A tyrosine on a helix near the C-terminus marks this site on a ParE-like toxin domain, from a type II toxin-antitoxin system of the Patescibacteria group. Beside it lie a methionine, a largely hydrophobic loop and a cluster of charged side chains.

Target sequence: MNNISFTLEAHKAVKKDLKKIYPKAAKEIVNKVIPHILENPSIGLPLVGILKGYSKIEFHYQGVSYRIVYNIDREMKIVFIIAVGSREKIYERLMRRIS

Starting sequence of the 78-residue minibinder: DDLKNGLKLLPKINKNGEPRLSLVLWSKKAVKKVEKVLEKNRGKVGEVVAIPEFFDEKDLEKVRKIAEKYNAKFLIIP

Predicted structure:
Amino acid sequence: MNNISFTLEAHKAVKKDLKKIYPKAAKEIVNKVIPHILENPSIGLPLVGILKGYSKIEFHYQGVSYRIVYNIDREMKIVFIIAVGSREKIYERLMRRIS
Amino acid sequence: DDLKNGLKLLPKINKNGEPRLSLVLWSKKAVKKVEKVLEKNRGKVGEVVAIPEFFDEKDLEKVRKIAEKYNAKFLIIP
Repeated sequence: MNNISFTLEAHKAVKKDLKKIYPKAAKEIVNKVIPHILENPSIGLPLVGILKGYSKIEFHYQGVSYRIVYNIDREMKIVFIIAVGSREKIYERLMRRIS
Repeated sequence: DDLKNGLKLLPKINKNGEPRLSLVLWSKKAVKKVEKVLEKNRGKVGEVVAIPEFFDEKDLEKVRKIAEKYNAKFLIIP
């Protein structure tokens, strides 16, 4: 009974994030990585301290490392995608999008 | 907030129920700005949090000492 699927939500800027990366990597993120997160949100690395509740996961595609940061609401069963990007951009995007 | 230099103040309720700030750092450029931010917010910042992949050990130790000077905890997020 605790295997109810998570629903997907995303910050409004995530569509732009995906458009700024290599299209085939974006397709893999949308079609494979995000669904895996929804099946088991615990596969990412949970952040701690002030960032508790956020998780990050790395995805490597053709020698490039991409990162996805998401929030998990286990009560409502929602995965909230907050940001997608390279190592260099992900934390600025995250910090811009959280309050 | 100084997002270009990799710093942001986030609100956090401490363990005593008091509203405090958490200073989050994610760029080497933040090191030179930390003390000014803590001084401007003296008494309001309960912790300084570093994302370690952006800092060498020398930078982390410098930030740790600055945080101690202002009575803020120093934490590292892996």

The tyrosine is the target's Y91, the methionine is M95, and the loop runs from L45 to L51. All structures and binding effects described here come from computation, not from measurement. Each variant is built from the best design so far, the current lead, and compared with it.

## Variant 1: V24L, W26L, P78E

In the starting binder, V24 rests on the target's M95, W26 covers Y91, E92 and M95, and P78 grazes L47 and V48. With these three mutations, the target is predicted to find the binder a far looser partner. No reliable complex emerges, so the loss cannot be traced to any one position.

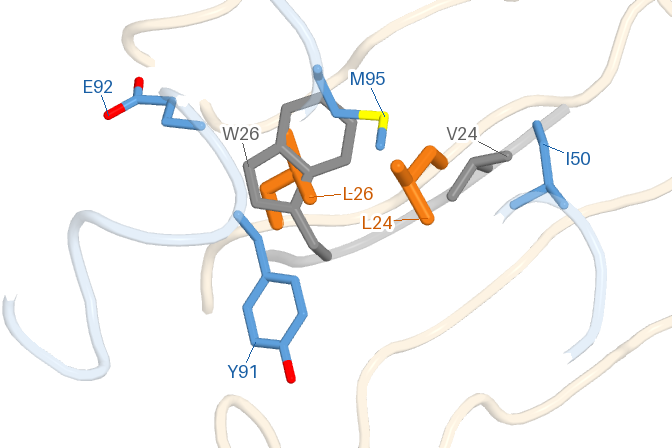
V24L and W26L near the target's I50, Y91, E92 and M95, with old side chains gray, new ones orange and target residues blue. The close-ups each come from a single predicted structure, whose polar contacts are dashed; the text counts only contacts that most of the models share.

## Variant 2: V49I, F54N, I77S

The binder's V49 has no steady contact, F54 lies against the target's Y91, and I77 against V48 and L51. For this set, the model expects binding to rise sharply, and the variant becomes the current lead.

I49 now packs on the target's V48 and G49, while N54 and S77 touch only lightly. Elsewhere, the binder's E47 gains a hydrogen bond to the I50 backbone, and E53 trades its salt bridge and backbone hydrogen bond with R87 for packing and a hydrogen bond with Y91. The binder's L10 loses I98. The interface may be better seated overall, but no single mutation can take the credit.

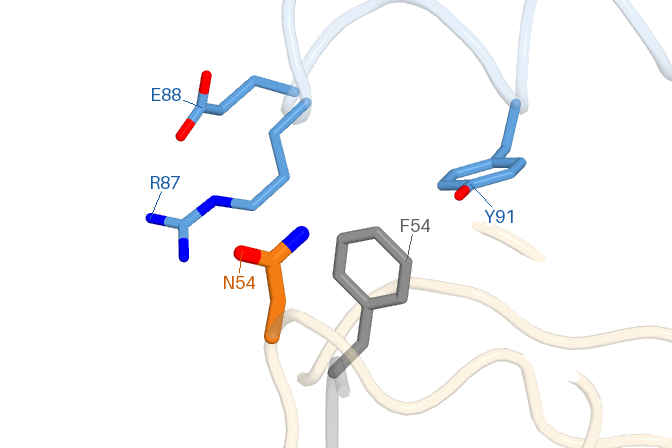
F54N beside the target's R87, E88 and Y91.

## Variant 3: W26F

The binder's W26 spreads from a loop across Y91, E92 and M95 on the target helix. With W26F in place, predicted binding is about the same as for the current lead, which is retained. Phenylalanine reaches the same residues, although the binder's K8 loses its hydrogen bond to the M95 backbone. A smaller aromatic ring apparently suffices.

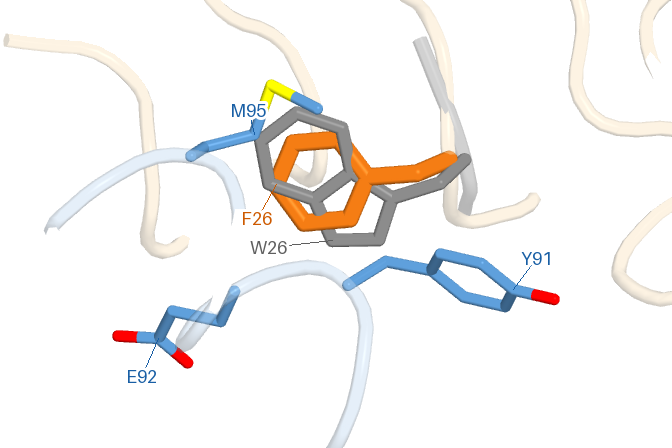
W26F against the target's Y91, E92 and M95.

## Variant 4: K12E

K12, on the binder's first strand, leans on the target's I50. If K12E is introduced, the target is expected to find the binder an essentially unchanged partner, and K12 stays. Glutamate also packs on I50, which suggests that the contact uses the hydrocarbon part of the side chain and is indifferent to the sign of the charge.

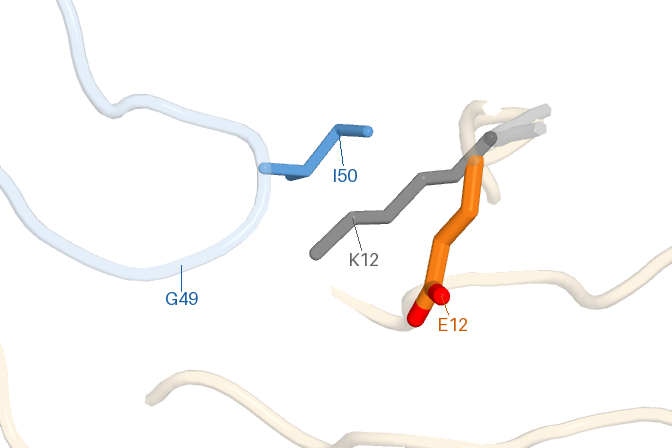
K12E next to the target's G49 and I50.

## Variant 5: W26L

Here the binder's tryptophan over the target's Y91, E92 and M95 becomes leucine, with no other mutation. The model expects binding to fall steeply, and W26 is kept.

Leucine still touches Y91 and M95 but no longer reaches E92. The hydrogen bond from the binder's K8 to M95 also disappears, but W26F loses it at no evident cost. The likelier cause is shape: a flat ring covers this helix in a way that a short, branched side chain cannot.

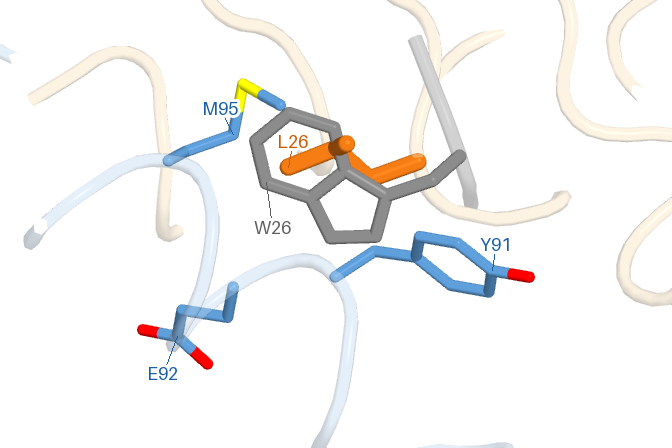
W26L facing the target's Y91, E92 and M95.

## Variant 6: S77A

S77, on the binder's fourth strand, brushes the target's L47 and V48. With S77A, modelled binding is weaker than for the current lead, so serine remains. Alanine keeps only a faint touch on V48. The hydroxyl may matter, but such light contacts do not explain the loss.

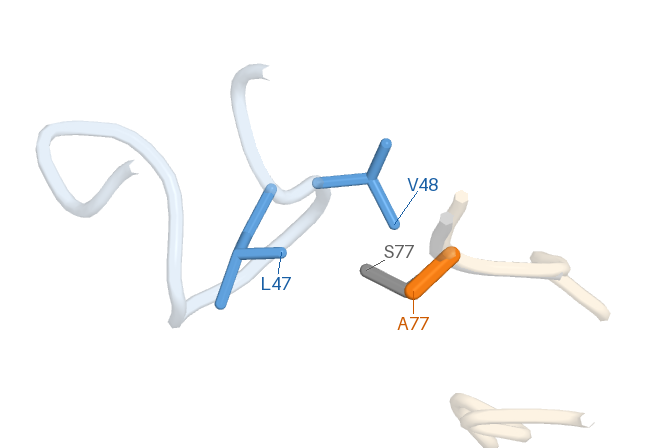
S77A near the target's L47 and V48.

## Variant 7: E53Y

The binder's E53 forms salt bridges with the target's K56 and R67, packs on R87 and Y91, and hydrogen-bonds to Y91. It also lies close to the like-charged E58. With E53Y engineered in, the target is predicted to find the binder a looser partner, and the mutation is dropped.

Tyrosine packs on R87 and E88 and hydrogen-bonds to E88, but the salt bridges and Y91 contacts are gone. In this mostly basic patch, a carboxylate seems to gain more than it pays for sitting near E58.

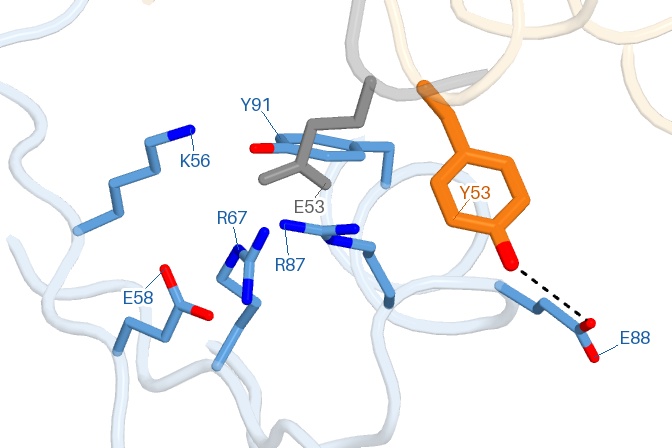
E53Y among the target's K56, E58, R67, R87, E88 and Y91.

## Variant 8: L3D, V24Y, E53Y

The binder's L3 lies on the target's E92 and R96, V24 on M95, and E53 pairs with K56 and R67. For these mutations together, the model expects binding to fall heavily, and none is kept. The complex cannot be placed with confidence. E53Y is unfavorable alone, and a charge at position 3 or crowding at 24 could add to the damage.

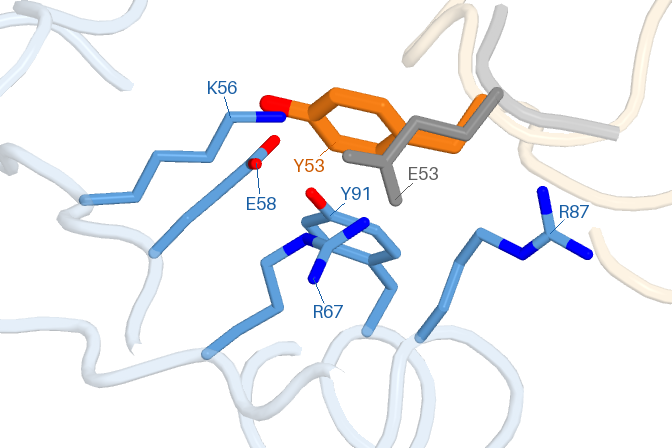
E53Y near the target's K56, E58, R67, R87 and Y91, with the variant laid onto the earlier design's pose.

## Variant 9: S77T

This mutation adds a methyl group to the binder's S77, which skims the target's L47 and V48. With S77T in place, computed binding is weaker than for the current lead, and serine again stays.

Threonine gains a hydrogen bond to the V48 backbone, but the binder's I49 loses its packing on V48. Since both alanine and threonine fare worse, the position may need a hydroxyl without added bulk. A new hydrogen bond does not guarantee a better interface.

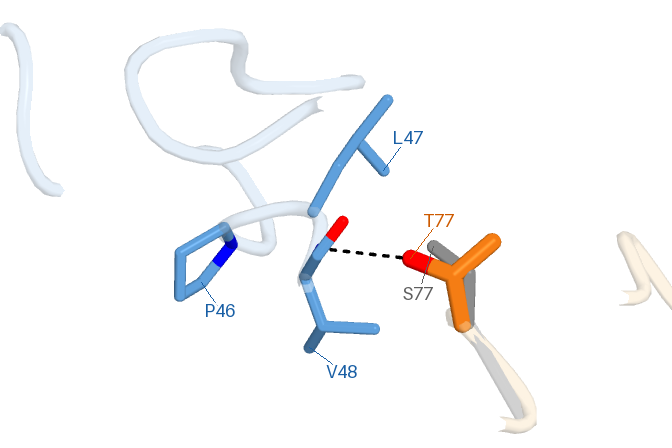
S77T alongside the target's P46, L47 and V48.

## Variant 10: P11A, W26L, S77A

The binder's P11 just reaches the target's I50, W26 covers Y91, E92 and M95, and S77 grazes L47 and V48. Given all three mutations, the target is expected to find the binder a looser partner, and the current lead stands.

A11 remains marginal, L26 again misses E92, and K8 loses its hydrogen bond to M95. The binder's A77 and P78 now meet Y91, while E53 lets go of it. The loss is milder than for W26L alone, perhaps because of this rearrangement, so the effects do not simply add.

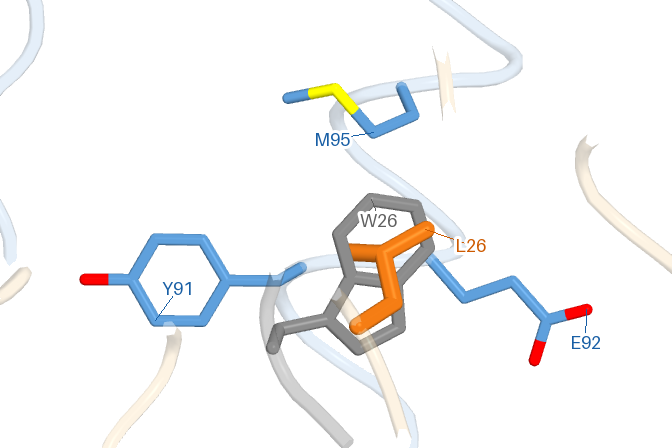
W26L over the target's Y91, E92 and M95.

## Variant 11: I49M

I49, on the binder's third strand, packs against the target's V48 and G49. For I49M, the model expects binding to drop sharply, and isoleucine is retained.

Methionine touches V48 and L51 but leaves G49. The binder's L75 loses V48, a loss not made good by P78 packing there or by a backbone hydrogen bond from E53 to R87. A compact, β-branched side chain probably fits this loop better than a long, flexible one.

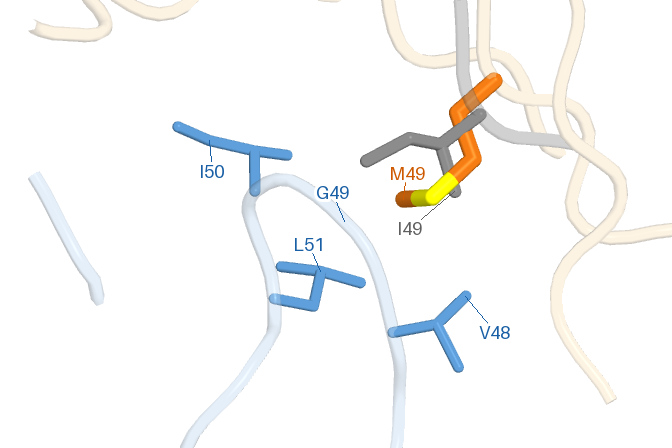
I49M against the target's V48, G49, I50 and L51.

## Variant 12: K8G, L10P, E47D

The binder's K8 packs on the target's M95 and hydrogen-bonds to its backbone. L10 rests on I50, while E47 lies on G49 and hydrogen-bonds to the I50 backbone. With these mutations, predicted binding is weaker than for the current lead, and all are discarded.

G8 and D47 make no steady contact, and the binder's K12 leaves I50. P10 touches I50, M95 and I98, and new contacts form with R96, S99 and V48. Shortened side chains may cost more than these gains return, and glycine and proline both tend to destabilize strands.

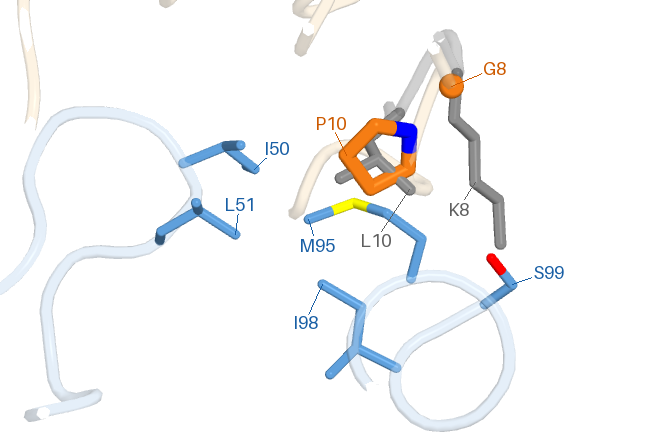
K8G and L10P near the target's I50, L51, M95, I98 and S99.

## Variant 13: L3E, K4D, I51W

The binder's L3 packs on the target's E92 and R96, K4 barely meets E92, and I51 rests on Y91. If these mutations are made, the target is predicted to find the binder a looser partner, so they are not carried forward.

E3 forms a salt bridge with R96, D4 has no steady contact, and W51 packs on L51 and Y91. The binder's E53 adds a backbone hydrogen bond to R87. The indole may be too bulky, or losing the leucine may be costly; this variant cannot separate the two.

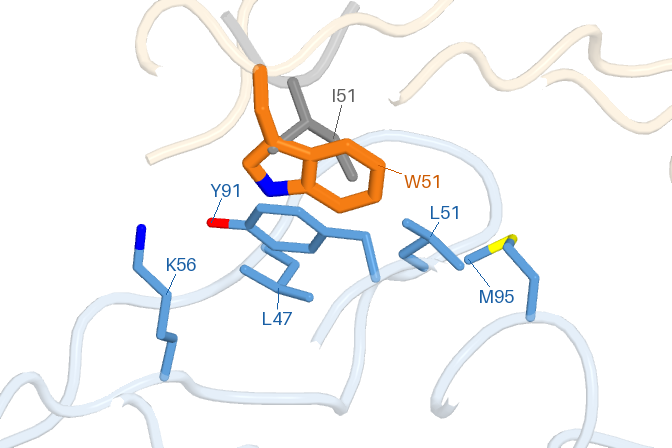
I51W among the target's L47, L51, K56, Y91 and M95.

## Variant 14: I51F

The binder's I51, on its third strand, packs only on the target's Y91. For I51F, the model expects binding to rise, and this variant becomes the current lead.

Phenylalanine keeps Y91 and also reaches L47, L51 and M95. Its ring appears to fill a hydrophobic hollow between the target's loop and helix, spanning it more fully than isoleucine does, or than tryptophan does in variant 13.

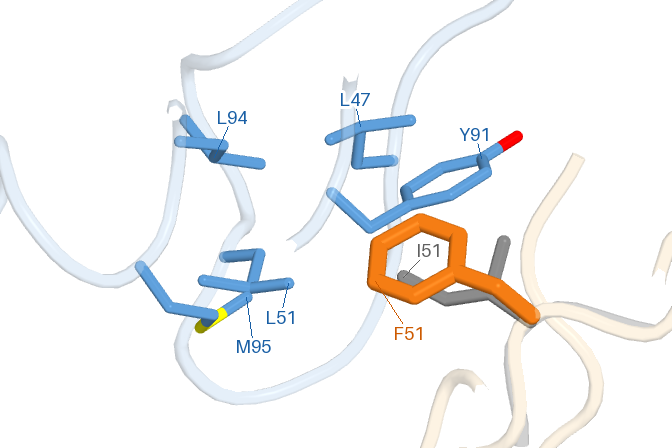
I51F among the target's L47, L51, Y91, L94 and M95.

## Variant 15: L3K, F51N, E53G

The binder's L3 lies on the target's E92 and R96, F51 sits between loop and helix, and E53 engages K56, R67, R87 and Y91. With all three replaced, computed binding is far weaker than for the current lead, which stands.

K3 has no steady contact, N51 keeps only Y91, and G53 barely reaches R87. A new hydrogen bond from the binder's S77 to Y91 evidently cannot offset the combined loss of hydrophobic packing and salt bridges.

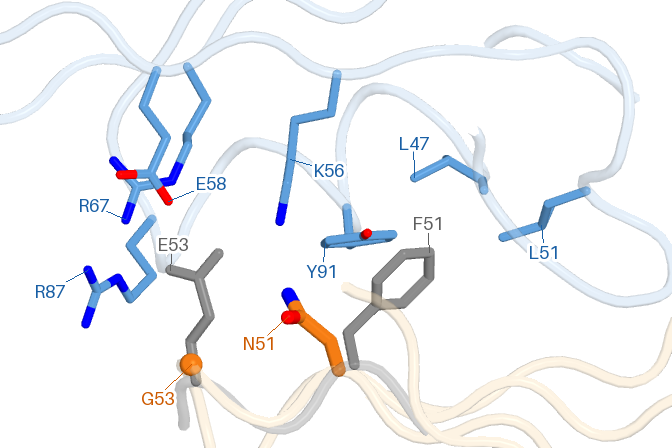
F51N and E53G near the target's L47, L51, K56, R67, R87 and Y91.

## Variant 16: K8E, L10N, L75Y

The binder's K8 packs on the target's M95 and hydrogen-bonds to its backbone and to S99. L10 rests on I50, and L75 on V48. With these mutations, the target is expected to find the binder a far looser partner, and they are rejected. The model offers no dependable arrangement of the complex. Losing the lysine's hydrogen bonds and disturbing the hydrophobic contacts are plausible causes, but remain unseparated.

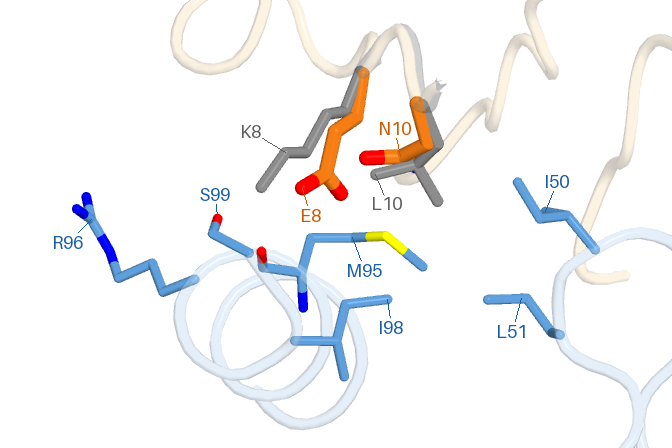
K8E and L10N near the target's I50, M95, R96 and S99, with the variant laid onto the earlier design's pose.

## What the target wants

The best design is variant 14, which carries V49I, I51F, F54N and I77S. Its interface is modelled with confidence, and it is predicted to bind far better than the starting design.

Final sequence: DDLKNGLKLLPKINKNGEPRLSLVLWSKKAVKKVEKVLEKNRGKVGEVIAFPENFDEKDLEKVRKIAEKYNAKFLISP

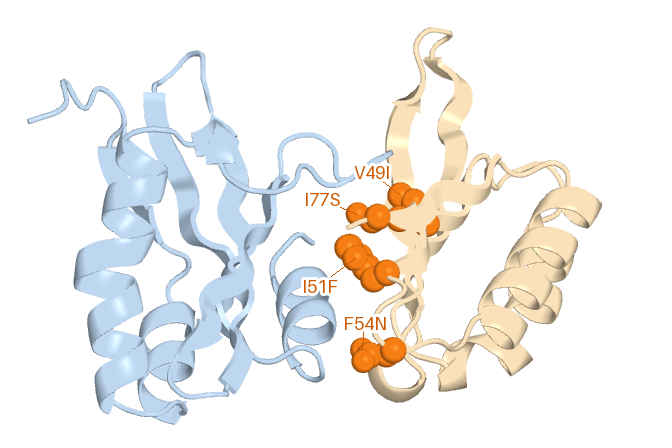
The final complex, with the target pale blue, the binder pale orange and side chains that differ from the start as orange spheres.

The predictions favor a hydrophobic core with two aromatic side chains on the binder: phenylalanine at 51, joining the target's L47 and L51 to Y91 and M95, and tryptophan or phenylalanine at 26, covering the helix. They also favor isoleucine at 49 against V48 and G49, glutamate at 53 facing K56 and R67, and serine at 77. Position 12 accepts either lysine or glutamate.

The roles of the binder's L3, K8, L10, V24, E47, N54 and L75 are less certain, since they change only in combinations. The modelled complex supports keeping their packing, along with the hydrogen bonds from K8, E47 and N54 to the target's backbone.

The predictions argue against leucine at 26, methionine at 49, an uncharged residue at 53, and alanine or threonine at 77. Above all, they disfavor giving up well-fitted packing or salt bridges for a new hydrogen bond.